# Designing a minibinder against a Myxococcales PsbP C-terminal domain-containing protein

The target was a PsbP C-terminal domain-containing protein from a Myxococcales bacterium.

Target sequence: MFRPQHLLAPIALVATLSACAHTATVGAFAVDVPKGWEHEAEDADSLGVGTKHAEWTFMLMAFTDAEIEVDKSLDAVGREAAAELTKDDGDAEGSEGDDVSMEFDDPKEWSSAGGLRGVVMDGRMGDAQLSVQLKLMIVVSGSNYLLAFGFRSPDAGPKHDAAMQAMLDSIRLATP

Starting binder: MRRFRRRFRRRFRLGGRRFELVVDLLPYPSSFRFEVERDGDTVRVTLYFGPYSFRFTLEYEER

All structures and effects on binding described here came from computational prediction, and none was measured in a laboratory.

## Round 1

Leucine in place of the binder's Arg2 and arginine in place of Glu35: predicted binding deteriorated versus the starting design, which was retained. Position 2 had no stable contact with either side chain. Glu35 had grazed the target's Ile11 and Glu42, and arginine brushed only Glu42. These marginal contacts did not explain the loss.

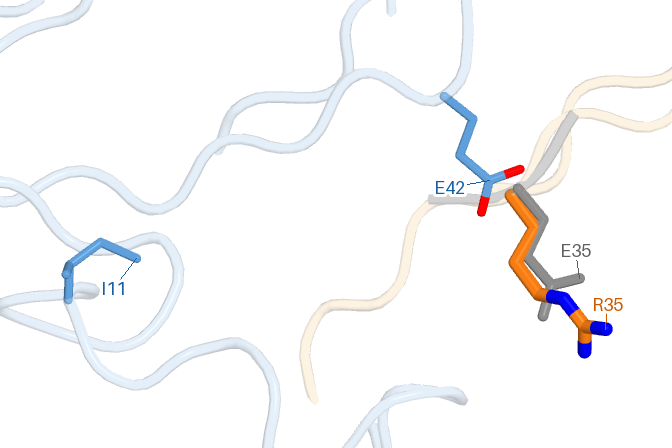
Arginine in place of Glu35 near the target's Ile11 and Glu42, with the old side chain gray, the new one orange and target residues blue. Here and below, any dashes link polar atoms that lie close in one sampled model; only those that persist from model to model count as bonds in the text.

## Round 2

For this binder, methionine in place of Phe8 with lysine in place of Tyr60 severely hindered predicted binding, and both were dropped. Phe8 had rested on the target's Val100 and Met102, and Tyr60 on its Met61. The variant could not be placed reliably. Losing either ring from these nonpolar surfaces might have been responsible.

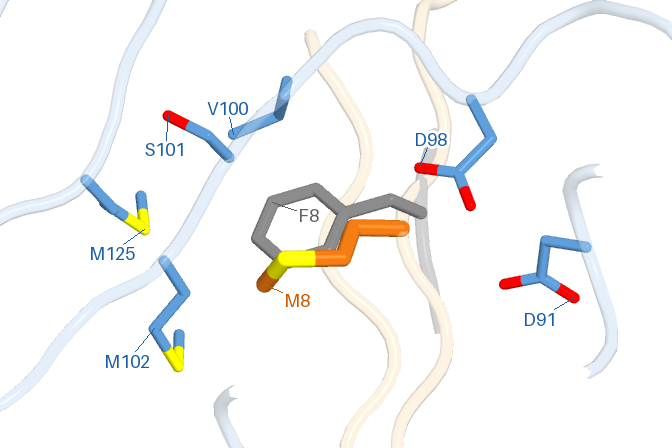
Methionine in place of Phe8, with target residues including Val100 and Met102.

## Round 3

In terms of predicted binding, tyrosine in place of Phe49 with phenylalanine in place of Tyr60 was a large step backward, and was rejected. Phe49 had lain against the target's Ala54, Thr57 and Phe151. Tyrosine gained a hydrogen bond to Ser153 but left Thr57 and Phe151, while Phe60 still met the target's Met61. The hydroxyl may have drawn ring 49 out of its seat, although neither substitution was tested alone.

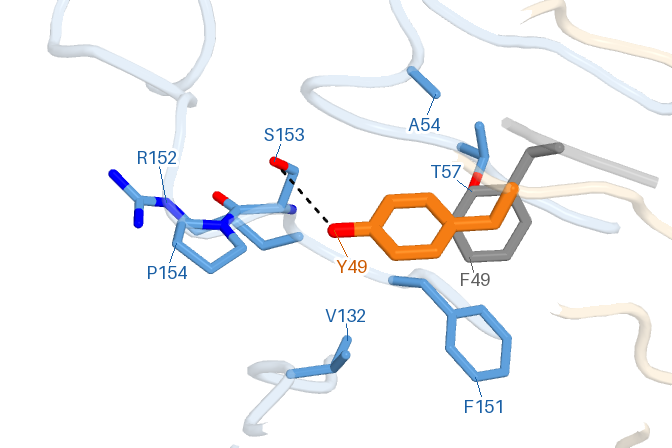
Tyrosine in place of Phe49, with target residues including Thr57, Phe151 and Ser153.

## Round 4

Substituting alanine in place of Tyr60 reduced predicted affinity, so the starting design stood. The binder's last strand lost its contact from this position to the target's Met61, presumably because a methyl group could not reach as far as the ring.

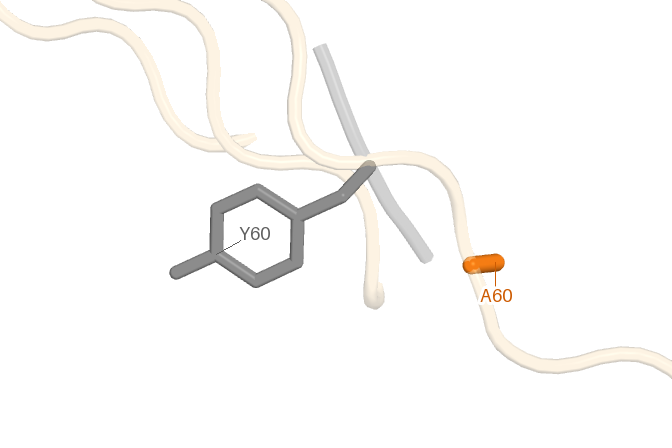
Alanine in place of Tyr60, with the old binder laid onto the new pose and no target residue near enough to draw.

## Round 5

Valine in place of Leu21 and glycine in place of Arg38: predicted binding deteriorated sharply, and neither was kept. Leu21 had touched the target's Phe149, and Arg38 had formed a salt bridge with its Asp43. No dependable pose emerged, leaving open whether the shorter side chain, the missing charge or glycine's flexibility within a strand mattered most.

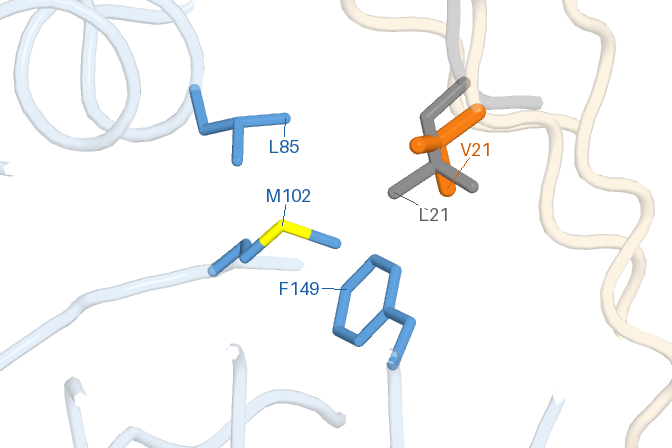
Valine in place of Leu21, with the target's Leu85, Met102 and Phe149.

## Round 6

For this binder, arginine in place of Phe12 greatly hindered predicted binding and was discarded. The ring, on the binder's first strand, had nestled against Glu84 and Leu85 of a target helix and Leu147 of a target strand. With arginine the pose became uncertain, probably because a charged group suited the space between two leucines poorly.

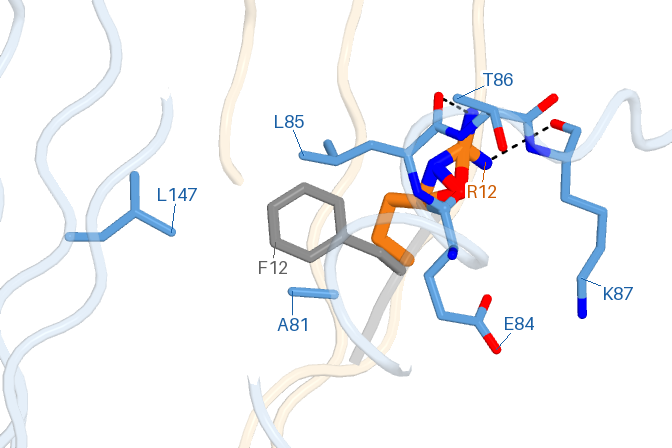
Arginine in place of Phe12, with target residues including Glu84, Leu85 and Leu147.

## Round 7

In terms of predicted binding, proline in place of Tyr52 with valine in place of Phe56 was a large improvement, and this became the best design so far. Proline, in a binder loop, retained the target's Leu130 and Pro154 but gave up contact with Ser153 and a hydrogen bond to Asp155. Valine still met the target's Met59 and Phe151. The contacts did not account for the gain. Proline may have stiffened the loop, or valine may have suited the strand, but their contributions could not be separated.

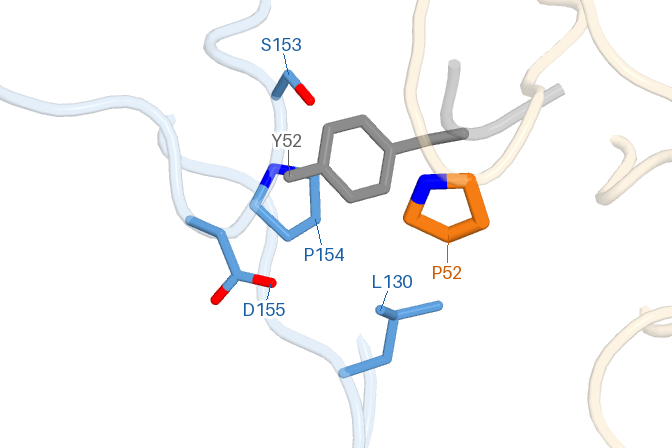
Proline in place of Tyr52, with the target's Leu130, Ser153, Pro154 and Asp155.

## Round 8

Substituting valine in place of Leu25 and phenylalanine in place of Leu58 reduced predicted affinity relative to the new best design, so both were dropped. Position 25 lost a faint contact with the target's Leu130, while position 58 kept Met59 and Met61. Elsewhere, the binder's Leu14 left the target's Phe63, and Gly15 and Arg17 lost hydrogen bonds to the backbone of the target's Ala66 and Thr64. The bulkier ring may have nudged that turn away.

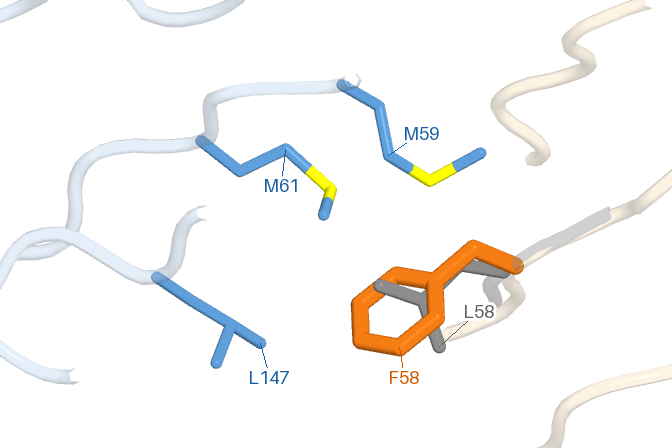
Phenylalanine in place of Leu58, with the target's Met59, Met61 and Leu147.

## Round 9

Leucine in place of Arg13 and alanine in place of Leu47: predicted binding held steady, and the pair was not adopted. Position 13 lost its salt bridge to the target's Glu84 but kept the backbone hydrogen bond. Alanine retained the target's Met59 while releasing Thr57, Phe58 and Phe151. New contacts may have compensated, including a backbone hydrogen bond from the binder's Tyr48 to Thr57.

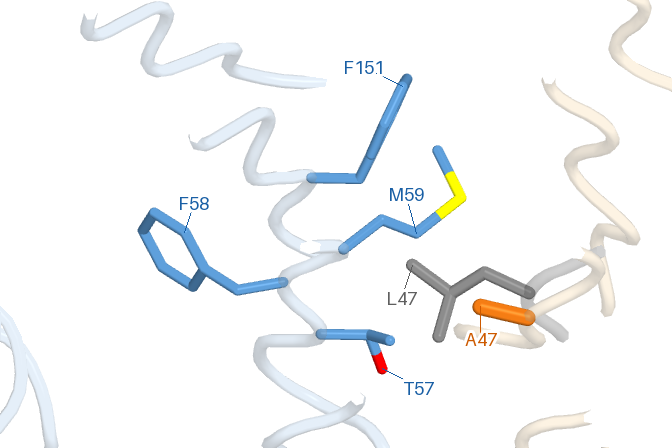
Alanine in place of Leu47, with the target's Thr57, Phe58, Met59 and Phe151.

## Round 10

For this binder, glutamine in place of Gly50 strongly hindered predicted binding and was rejected. Both residues only skimmed the target's His53 and Ala54, and just a faint contact with Ser153 disappeared. That seemed too little to explain the loss. The binder's loop may have needed a backbone conformation that glycine adopts most easily.

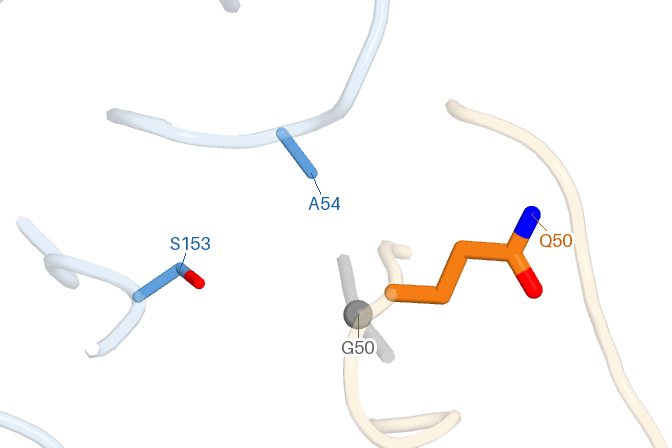
Glutamine in place of Gly50, with the target's Ala54 and Ser153.

## Round 11

In terms of predicted binding, glutamate in place of Gly50 with methionine in place of Val56 was a major step backward, and neither was retained. Glutamate made no lasting contact, while methionine kept the target's Met59 and exchanged Phe151 for Phe149. The result fitted a need for glycine at 50, though methionine could also have contributed.

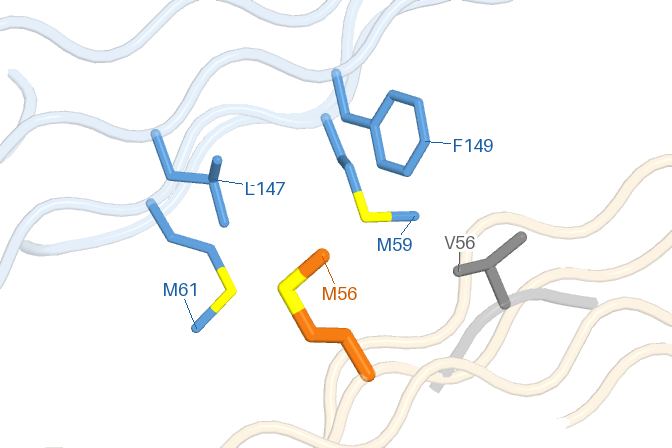
Methionine in place of Val56, with the old binder laid onto the new pose and the target's Met59, Met61, Leu147 and Phe149.

## Round 12

Substituting methionine in place of Leu21 was neutral for predicted affinity, and leucine stayed. Both reached the target's Met102 and Phe149, suggesting that this patch accepted either nonpolar side chain of roughly this size.

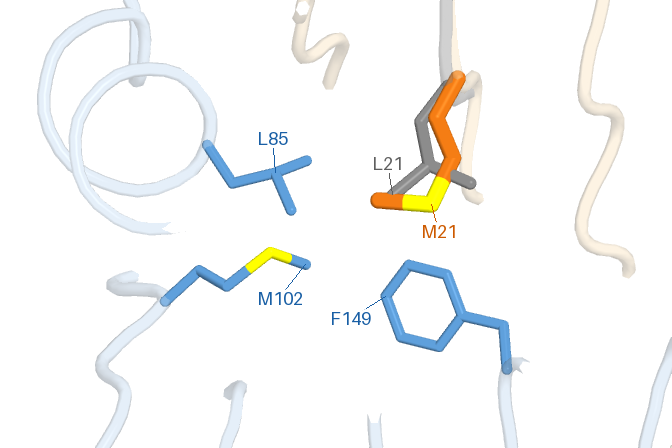
Methionine in place of Leu21, with the target's Leu85, Met102 and Phe149.

## Round 13

Tyrosine in place of Phe32: predicted binding was essentially unchanged, so phenylalanine remained. Tyrosine, in a binder loop, added hydrogen bonds to the backbone of the target's Gly48 and Val49 but lost contact with Glu40 and Gly50. The binder's Arg10 also lost its hydrogen bond to the target's Lys87. Gains and losses apparently cancelled.

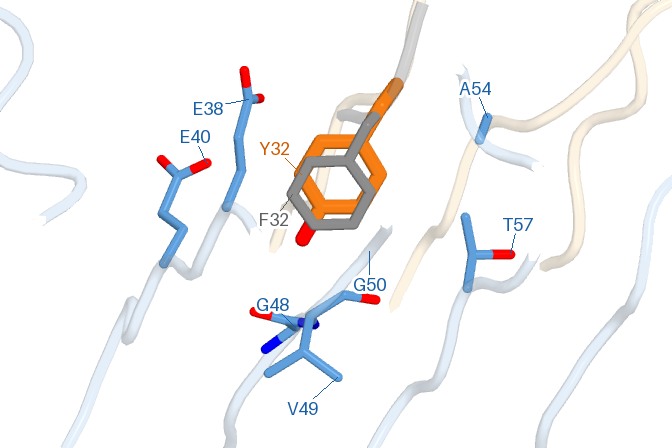
Tyrosine in place of Phe32, with target residues including Glu38, Gly48 and Val49.

## Round 14

For this binder, isoleucine in place of Phe34 helped predicted binding and was carried forward into a new best design. Isoleucine kept the target's Glu40, Ser46 and Leu47, released Gly48 and Met59, and gained Ala41. The binder's Arg6 and Arg38 gained salt bridges to the target's Asp127 and Asp45, respectively, although Leu14 and Phe32 shed some contacts. A smaller, beta-branched residue may have let the binder's third strand settle more comfortably.

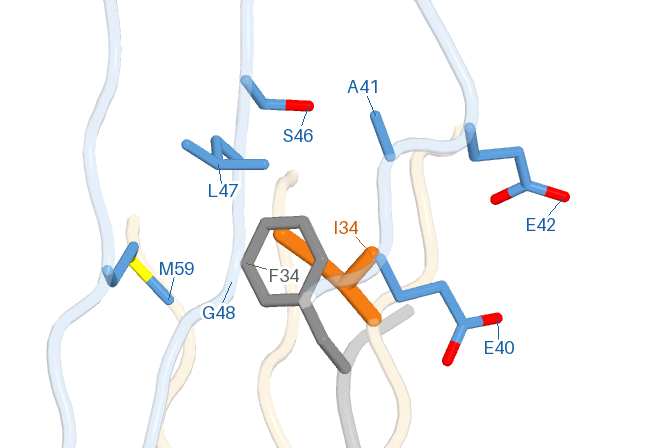
Isoleucine in place of Phe34, with target residues including Glu40, Ala41, Ser46 and Leu47.

## Round 15

In terms of predicted binding, asparagine in place of Arg11 was neither a gain nor a loss, and was not kept. Arginine had only brushed the target's Glu84 and Asp89, and asparagine still grazed Glu84. The charge here seemed to contribute little.

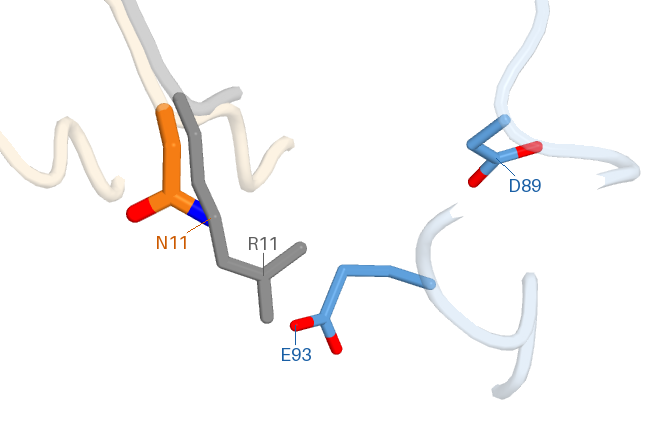
Asparagine in place of Arg11, with the target's Asp89 and Glu93.

## Round 16

Substituting tyrosine in place of Phe4 left predicted affinity about the same, and phenylalanine stayed. Neither ring engaged the target consistently from this loop. A new hydrogen bond from the binder's Arg6 to the target's Gln129 brought no evident benefit.

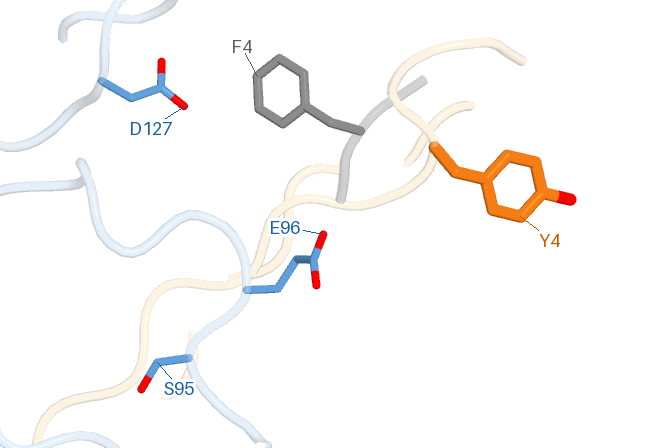
Tyrosine in place of Phe4, with the target's Ser95, Glu96 and Asp127.

## Round 17

Tyrosine in place of Arg10 and histidine in place of Arg13: predicted binding deteriorated sharply, and both were rejected. Arg10 had hydrogen-bonded to the backbone of the target's Leu85 and Lys87 and paired with Asp88, while Arg13 had held Glu84. The binder shifted, leaving Tyr10 against the target's Gly48 and Met59 and His13 faintly contacting Ala54. Since leucine had been tolerated at 13 in round 9, losing Arg10 was the likelier cause, though it was not isolated.

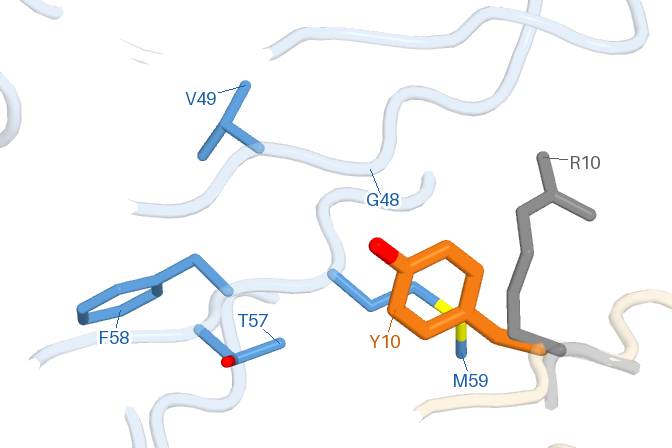
Tyrosine in place of Arg10, with the old binder laid onto the new pose and target residues including Gly48 and Met59.

## Round 18

For this binder, phenylalanine in place of Arg11 with serine in place of Phe54 severely hindered predicted binding, and the pair was dropped. Position 11 stayed peripheral, whereas serine lost the ring's contact with the target's Val132. Removing that nonpolar cover was a plausible cause, but an effect of Phe11 could not be excluded.

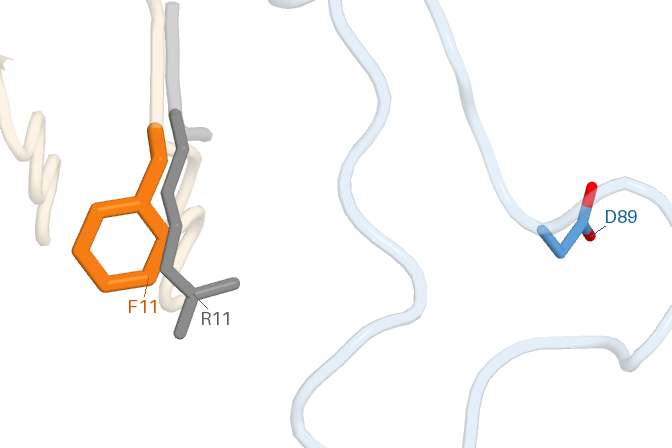
Phenylalanine in place of Arg11, with the target's Asp89.

## Round 19

In terms of predicted binding, alanine in place of Val45 was neither a gain nor a loss, and valine remained. Alanine released the target's Ser46 but still reached Met59 and Met61, which apparently sufficed.

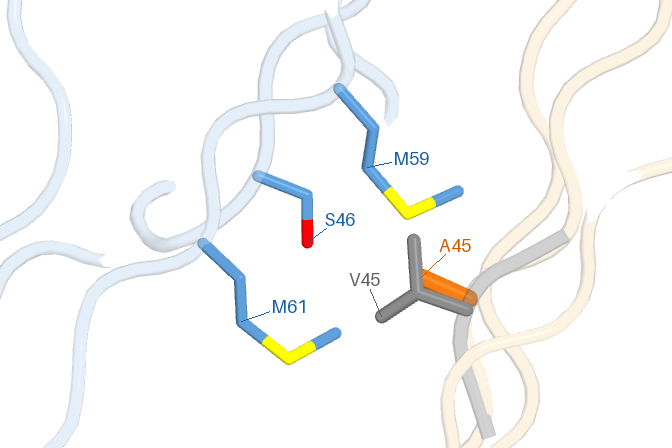
Alanine in place of Val45, with the target's Ser46, Met59 and Met61.

## The best design and what the target wants

The best design came from round 14 and carried Ile34, Pro52 and Val56. It was predicted to bind far better than the start, with a confidently modelled interface.

Final binder: MRRFRRRFRRRFRLGGRRFELVVDLLPYPSSFRIEVERDGDTVRVTLYFGPPSFRVTLEYEER

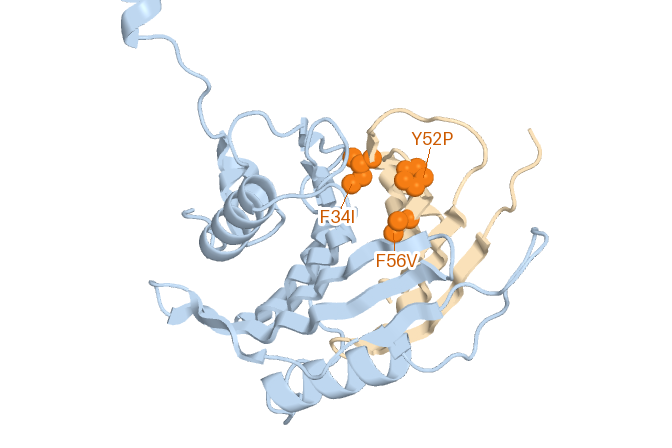
The final complex, with the target pale blue, the binder pale orange and side chains differing from the start as orange spheres.

The predictions favored nonpolar binder strands covering the target's hydrophobic face. On the binder, that meant Phe12 against Leu85 and Leu147, a residue larger than alanine at 60 against Met61, and leucine or methionine at 21 against Met102 and Phe149. Rings at 8, 49 and 54, over the target's Met102, Phe151 and Val132, also seemed worth keeping, though they were changed only in pairs. Bulk was not always preferred: isoleucine did better than phenylalanine at 34, and valine at 56 did well together with proline at 52.

Around this core, the models placed the binder's Arg6, Arg10 and Arg38 against target aspartates, with Arg10 also holding target backbone. Binder positions 4, 11, 32 and 45 each tolerated a substitution. The predictions argued most clearly against putting a charge at 12, replacing Gly50 or trimming Tyr60 to alanine, and an added hydrogen bond was no guarantee of improvement.